# Substitutions in a minibinder against phosphoribosyl-AMP cyclohydrolase

The target is a bacterial phosphoribosyl-AMP cyclohydrolase.

Target sequence: MLPSTIACTLGVCLLATAASAEDHASHAIPEQDVLDVQKEWGEGIVAISKVHKEGGDYTARAEEHINELYAYDLGDVMFKPTLAAEDQFRETFEEALSYFVGTEGSEDKGFAISGWTDVRWESNGVYTDDNSATAMGNYFFKKADGSETKVEYTFGYVKDDDGNLKINLHHSSLPFDPSPIAE

Starting binder sequence: SAKRRRRLARKMRALLKRRRKHQKKLRKVIAKGNSEASRKRVAVLRMFIAMAEAEMAEVLKAAGVKTVSELL

The two are predicted to dock like this:
């Protein structure tokens, strides 16, 4: 305790507050962990597309992608992907797999087997606490001809038993197009 | 081990929940009638149920039990 100095009042309060905040923050999920799993997700989409192009078992690669990155084995997953119009909410592993690789007789044409060569990220924000995270921004899906499709994302994450981040919320949509309204 | 057994039990509970979600959707589609669109949807949902049940069978085999009630 520095009882007799003016710096004691401000410095001691700031140090005590900073120490308490730092102890609490030392348990929070690092923002970089969220960015790293997003990068892994984008690389996974590209990998599925590549396996498909090469005539390999892209379904097995997509199963691995979902099992590693989504929380279907932990609890509820809220997933509304952009192209899902009839079965909008992919509440199960099977419904998510169908969206990524396609299913005969369904609306699903296989988002992940559409020839993606890169996913570029433009984060708007990330929130984390000790056990969960949320993130919002844009990602840009690139094809071999260099064209990009801009898509808006919202992700939520929880930890599994090993401390790995798993997606429990994924909403993806095209940006609002104001051109018809502006007329 | 006990830890492995608990992991398999949690997986089975998740699989049971997945199958129930598909079964609920299936009942709703059947209730809407027998159009060509409904029949295609039924076929897809039955395939999803079969996929979940195949994974349930793998979990039972890994746990060394014959029935869900033995595991849970």
């Amino acid at each position: 305790m520095l009882p007799s100095t003016i710096a004691c009042t401000l410095g001691v309060c700031l140090l005590a507050t900073a120490a308490s905040a730092e102890d609490h923050a030392s348990h929070a999920i690092p923002e970089q962990d969220v960015l790293d799993v997003q990068k892994e997700w984008g690389e996974g989409i590209v990998a599925i597309s590549k396996v498909h192009k090469e005539g390999g078992d892209y379904t097995a690669r997509a199963e691995e992608h979902i099992n590693e990155l989504y929380a279907y084995d932990l609890g509820d997953v809220m997933f509304k992907p952009t192209l899902a119009a009839e079965d909008q909410f992919r509440e199960t592993f099977e419904e998510a797999l169908s969206y990524f690789v396609g299913t005969e007789g369904s609306e699903d044409k296989g988002f992940a087997i559409s020839g993606w060569t890169d996913v570029r990220w433009e984060s708007n924000g990330v929130y984390t606490d000790d056990n969960s995270a949320t993130a919002m921004g844009n990602y840009f899906f690139k094809k071999a001809d260099g064209s990009e499709t801009k898509v808006e994302y919202t992700f939520g994450y929880v930890k599994d038993d090993d401390g790995n981040l798993k997606i429990n919320l994924h909403h993806s949509s095209l940006p609002f197009d104001p051109s018809p309204i502006a007329e | 081990s006990a830890k492995r057994r608990r992991r398999l039990a949690r997986k089975m509970r998740a699989l049971l929940k997945r199958r129930r979600k598909h079964q609920k959707k299936l009942r709703k589609v059947i209730a809407k009638g027998n159009s060509e669109a409904s029949r295609k949807r039924v076929a897809v949902l039955r395939m999803f149920i079969a996929m979940a049940e195949a994974e349930m069978a793998e979990v039972l085999k890994a746990a060394g039990v014959k029935t869900v009630s033995e595991l849970l």

Every structure and outcome here is a computational prediction, untested by experiment.

## Helix 2 near the target's G105

What does K40H, in the binder's second helix, do to the starting design?

Result: Predicted affinity falls sharply, and the starting design remains the baseline, the best design so far. K40 only grazes the target's G105, yet the mutant cannot be placed on the target with confidence. So slight a contact does not explain the loss, though histidine, being mostly neutral, gives up a positive charge near an acidic target.

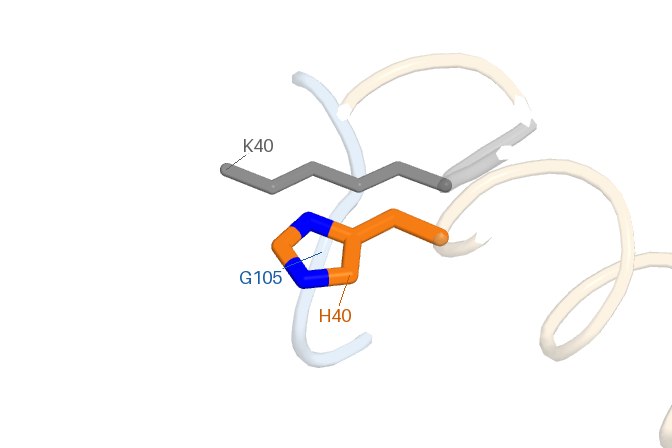
K40H beside the target's G105, with the old side chain in gray, the new one in orange and the target in blue. In every panel, a dashed line is a polar contact in that particular model; the text goes by what most predictions agree on, which may be fewer bonds.

## Both helices and the acidic surface

How does the binder fare with R10E, K25I and R41N together?

Result: It underperforms badly in silico, and no reliable binding arrangement emerges. In the baseline, R10 forms a salt bridge with the target's D161, K25 pairs with its D87, E91 and E95, and R41 both rests against and pairs with its D87. Removing these positive charges, and reversing one, probably undoes much of the attraction, although no single substitution can be blamed.

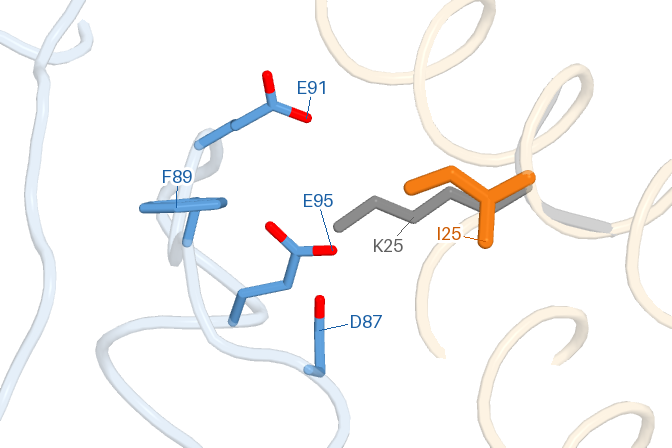
K25I, overlaid on the baseline's pose, with the target's D87, F89, E91 and E95.

What follows from combining K17E, F48H and M51R?

Result: The combination is predicted to impair binding severely, leaving the binder's position uncertain. K17E puts an acid where lysine pairs with the target's D76. On helix 2 of the baseline, F48 lies against the target's helical residues E94, E95 and S98, and M51 against E94. Charge repulsion and the loss of nonpolar packing are both plausible causes.

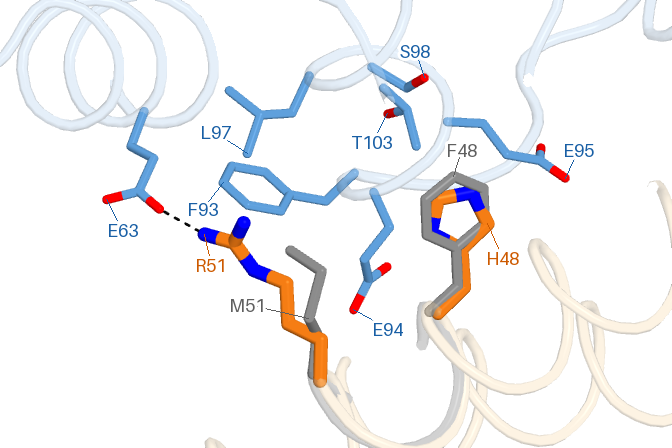
F48H and M51R with target residues including E94, E95 and S98.

How do R10F, K17E and R41Q compare with the baseline?

Result: Predicted affinity drops steeply. F10 leans on the target's L74 instead of bridging to D161, while E17 and Q41 make no lasting contact, giving up the bridges to the target's D76 and D87. The target's D73 also loses its bridges to the binder's K11 and R18 and its packing with A14. The new hydrophobic contact seems a poor trade for so much charge pairing.

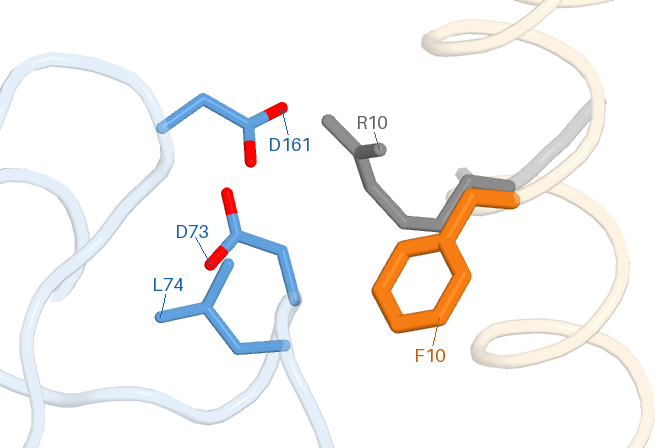
R10F with the target's D73, L74 and D161.

What happens with K11M, K25R and M51P?

Result: These are expected to reduce affinity greatly, and the mutant has no dependable placement. Methionine cannot reproduce K11's salt bridge to the target's D73. Proline replaces a side chain that rests on the target's E94 and may also distort helix 2, since it lacks a backbone NH. K25R keeps the charge facing the target's D87, E91 and E95, but its own effect is unknown.

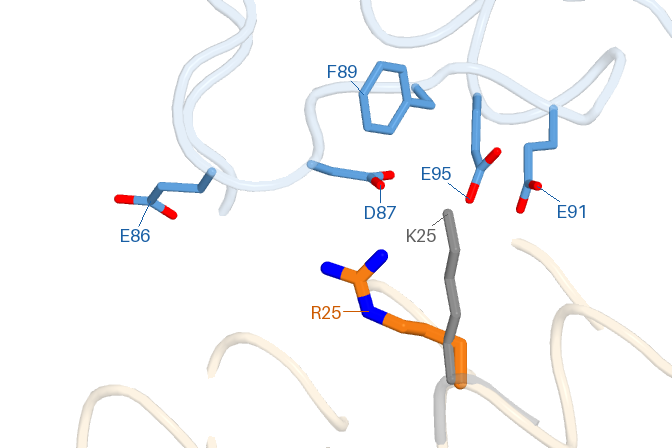
K25R, superimposed on the baseline's pose, with the target's E86, D87, F89, E91 and E95.

## Helix 1 opposite the target's D161 and D73

What is the effect of R10K alone?

Result: The mutant underperforms in silico. Lysine keeps the salt bridge to the target's D161, and the binder's K25 gains packing against the target's E95, but K11 loses its bridge to the target's D73. Charge alone seems insufficient at position 10, where arginine's longer reach and broader charged group may seat the helix better.

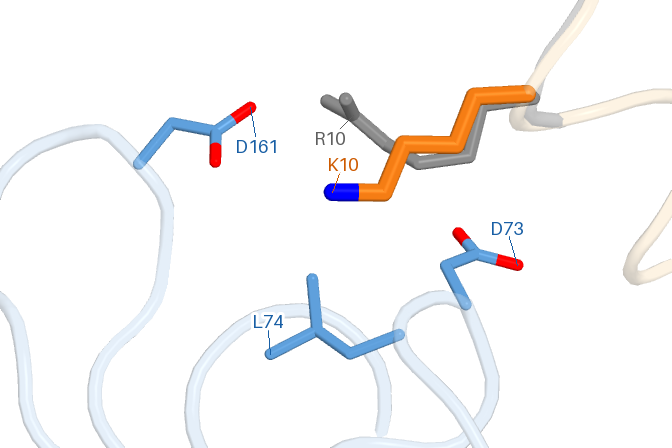
R10K near the target's D73, L74 and D161.

What if the substitution is R10Y?

Result: Predicted affinity falls a long way. Tyrosine trades the bridge to the target's D161 for a hydrogen bond to the backbone of its D73, and the binder's K11 and R18 both stop pairing with D73. A neutral hydrogen bond apparently cannot make up for those ionic contacts.

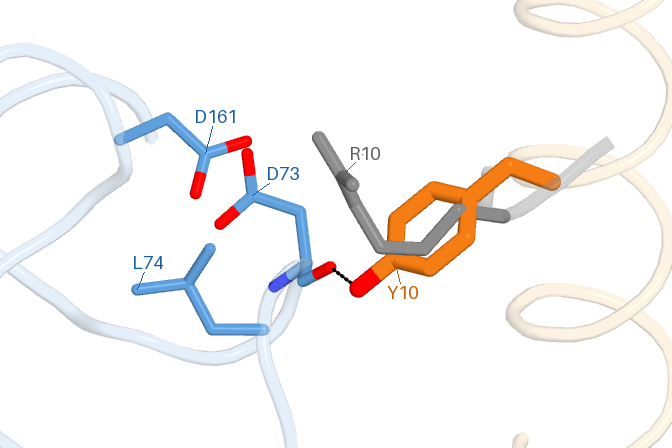
R10Y alongside the target's D73, L74 and D161.

And how does R10H fare?

Result: It is predicted to impair binding, though less than tyrosine. H10 merely brushes the target's D73 and makes no bridge to D161. D73 also loses its bridges to the binder's K11 and R18 and its packing with A14. Arginine appears to suit this site in both charge and shape, though the contacts do not explain why histidine costs less than tyrosine. The starting design is still the baseline.

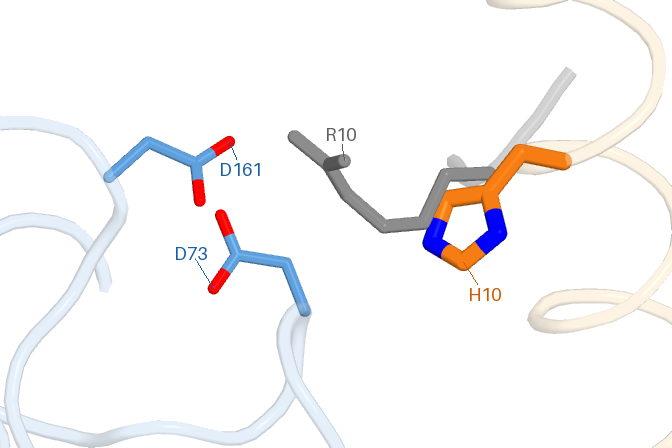
R10H with the target's D73 and D161.

## The edges of the interface

What does E55K, on helix 2, do?

Result: Predicted affinity rises, and this mutant becomes the baseline. E55 sits close to the target's E94, acid against acid, whereas K55 makes only glancing contact with the target's E63. With no new salt bridge, the gain probably comes from relieving repulsion and better complementing the target's negative charge.

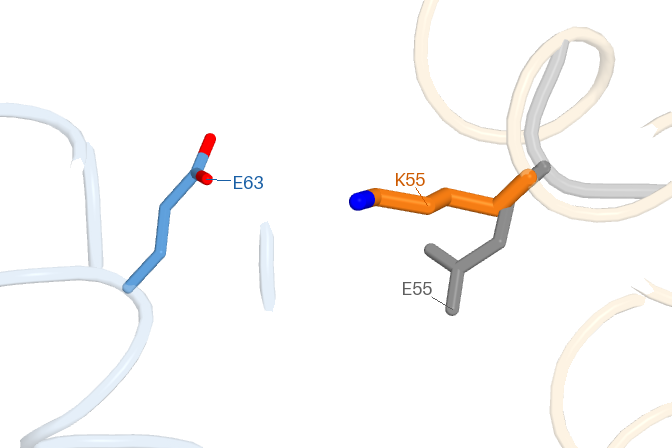
E55K with the target's E63.

With K55 in place, what comes of R7K, V42I and M47L?

Result: The mutant outperforms the baseline in silico, and all three substitutions carry forward. R7 has no persistent partner, but K7 forms a salt bridge with the target's D162. Position 42 makes no stable contact either way, and L47 only skims the target's T103, against which M47 packs. The new bridge is the likeliest contributor, but it is not tested separately.

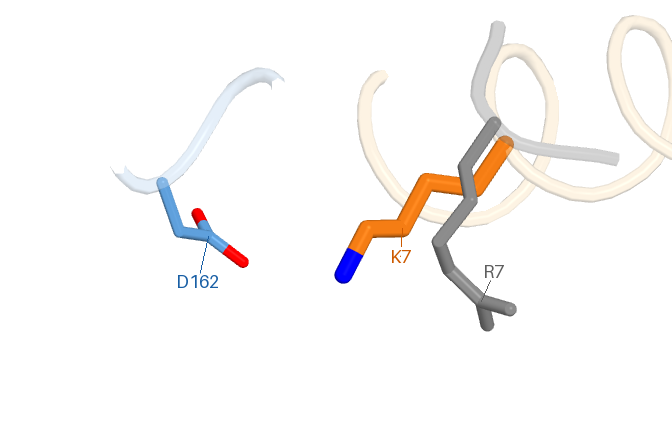
R7K with the target's D162.

How does K24R, on helix 1, affect the design?

Result: Predicted affinity is essentially unchanged, so the baseline keeps K24. Neither side chain engages the target consistently, and both are positive, which probably explains the indifference.

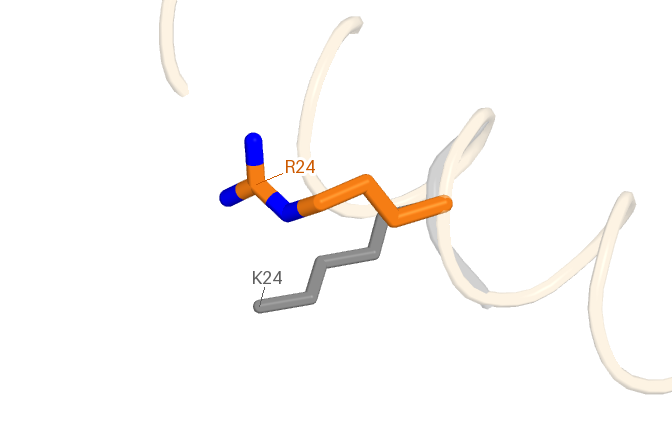
K24R, with no target residue near enough to draw.

What does K40Q do to the baseline?

Result: It is expected to reduce affinity and is not kept. Glutamine grazes the target's G105 just as lysine does, and the binder's K11 gains packing against the target's D73, so the contacts do not account for the decline. Both K40Q and K40H remove a positive charge, suggesting that K40 contributes longer-range attraction.

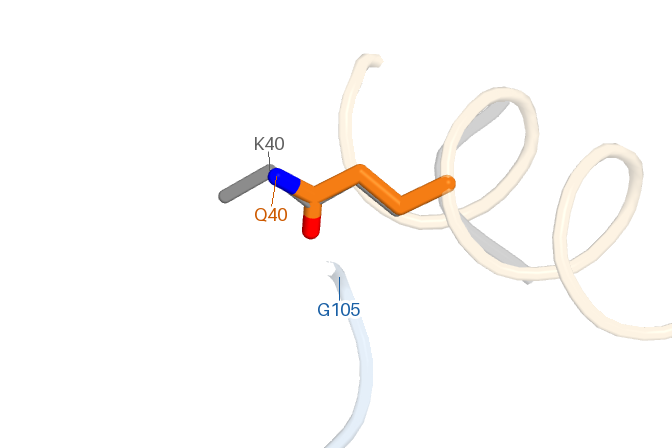
K40Q beside the target's G105.

## The central patch and its surroundings

What happens when H22T, V44S and F48L are combined?

Result: The mutant underperforms severely in silico, with no trustworthy position on the target. In the baseline, which stays, H22 hydrogen-bonds to the target's T92 and E94 and lies against T92 and E95. V44 rests on the target's T103 and S106, and F48 covers its E94, E95 and S98. Every replacement is smaller, so together they probably hollow out a closely fitted patch.

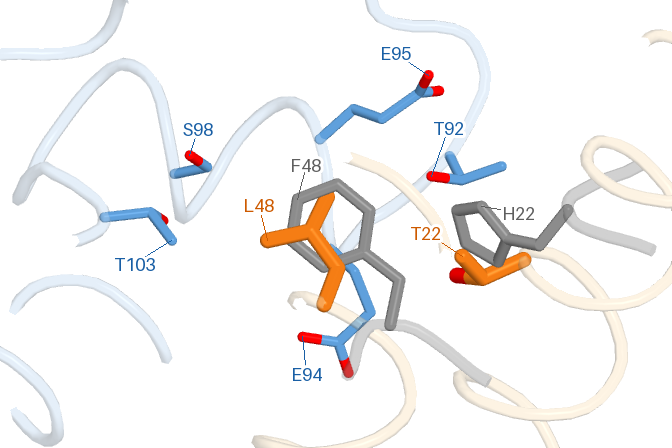
F48L and H22T with the target's T92, E94, E95, S98 and T103.

What is the combined effect of L15A, V29A and A54K?

Result: They are predicted to improve binding, and all three join the baseline. None of these positions holds a steady target contact before or after. Elsewhere, the binder's R10 gains packing against the target's D73, and the backbone of A52 gains a hydrogen bond to the target's E94. Meanwhile, K11 and K25 lose their bridges to the target's D73 and D87 respectively, and R41 no longer packs against D87. A small reseating of the helices or the added positive charge may help, but the contacts do not settle the cause.

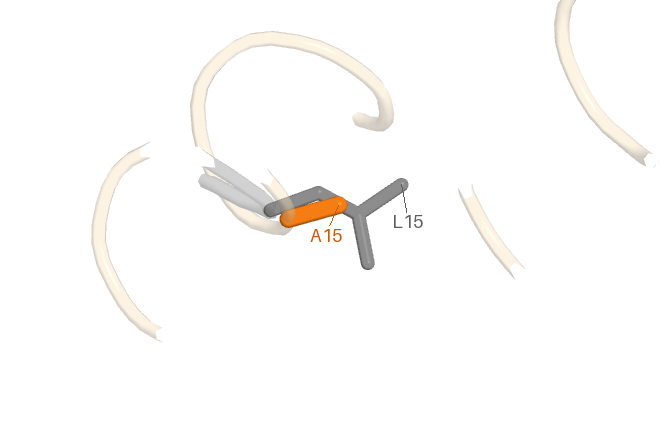
L15A, with no target residue within drawing range.

How does A14H, on helix 1, fare?

Result: Predicted affinity falls, so A14 stays. Alanine sits against the target's D73, and histidine reaches L74 as well. The binder's K25 regains its bridge to the target's D87, but R10 loses its packing against D73. The larger ring may crowd this target loop and shift R10, so a wider contact need not mean a better fit.

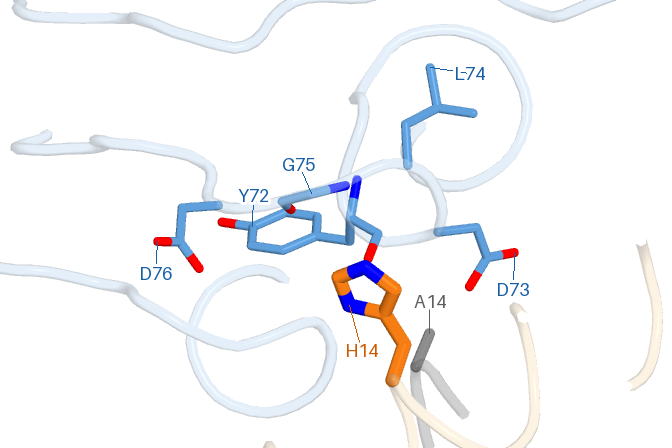
A14H with the target's Y72, D73, L74, G75 and D76.

## The whole interface

The best design carries R7K, L15A, V29A, V42I, M47L, A54K and E55K. It far outperforms the starting design in silico, and its interface is predicted with confidence.

Final binder sequence: SAKRRRKLARKMRAALKRRRKHQKKLRKAIAKGNSEASRKRIAVLRLFIAMAEKKMAEVLKAAGVKTVSELL

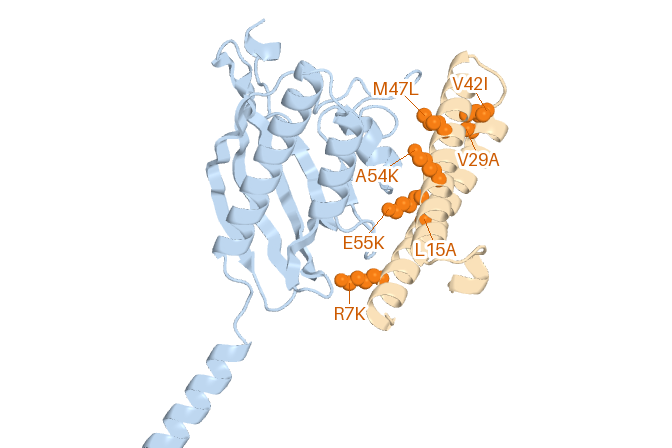
The final complex, with the target in pale blue, the binder in pale orange and side chains that differ from the start as orange spheres.

The predictions favor a binder that meets this target's acids with long, positive side chains. Naming the binder's residue first, K7 pairs with D162, R10 with D161, K17 and K21 with D76, R18 with E94, K25 with E91 and E95, and R41 with D87. Single substitutions support arginine at position 10, a small residue at 14, and lysine at 40 and 55.

Among these charges, the predictions favor keeping the binder's hydrogen-bonding H22, aromatic F48 and nonpolar V44 and M51, although that evidence comes from combined substitutions. They argue against shrinking this patch, removing positive charge from the binding face, placing acids opposite the target's D76, E94 or D161, and probably putting proline within helix 2.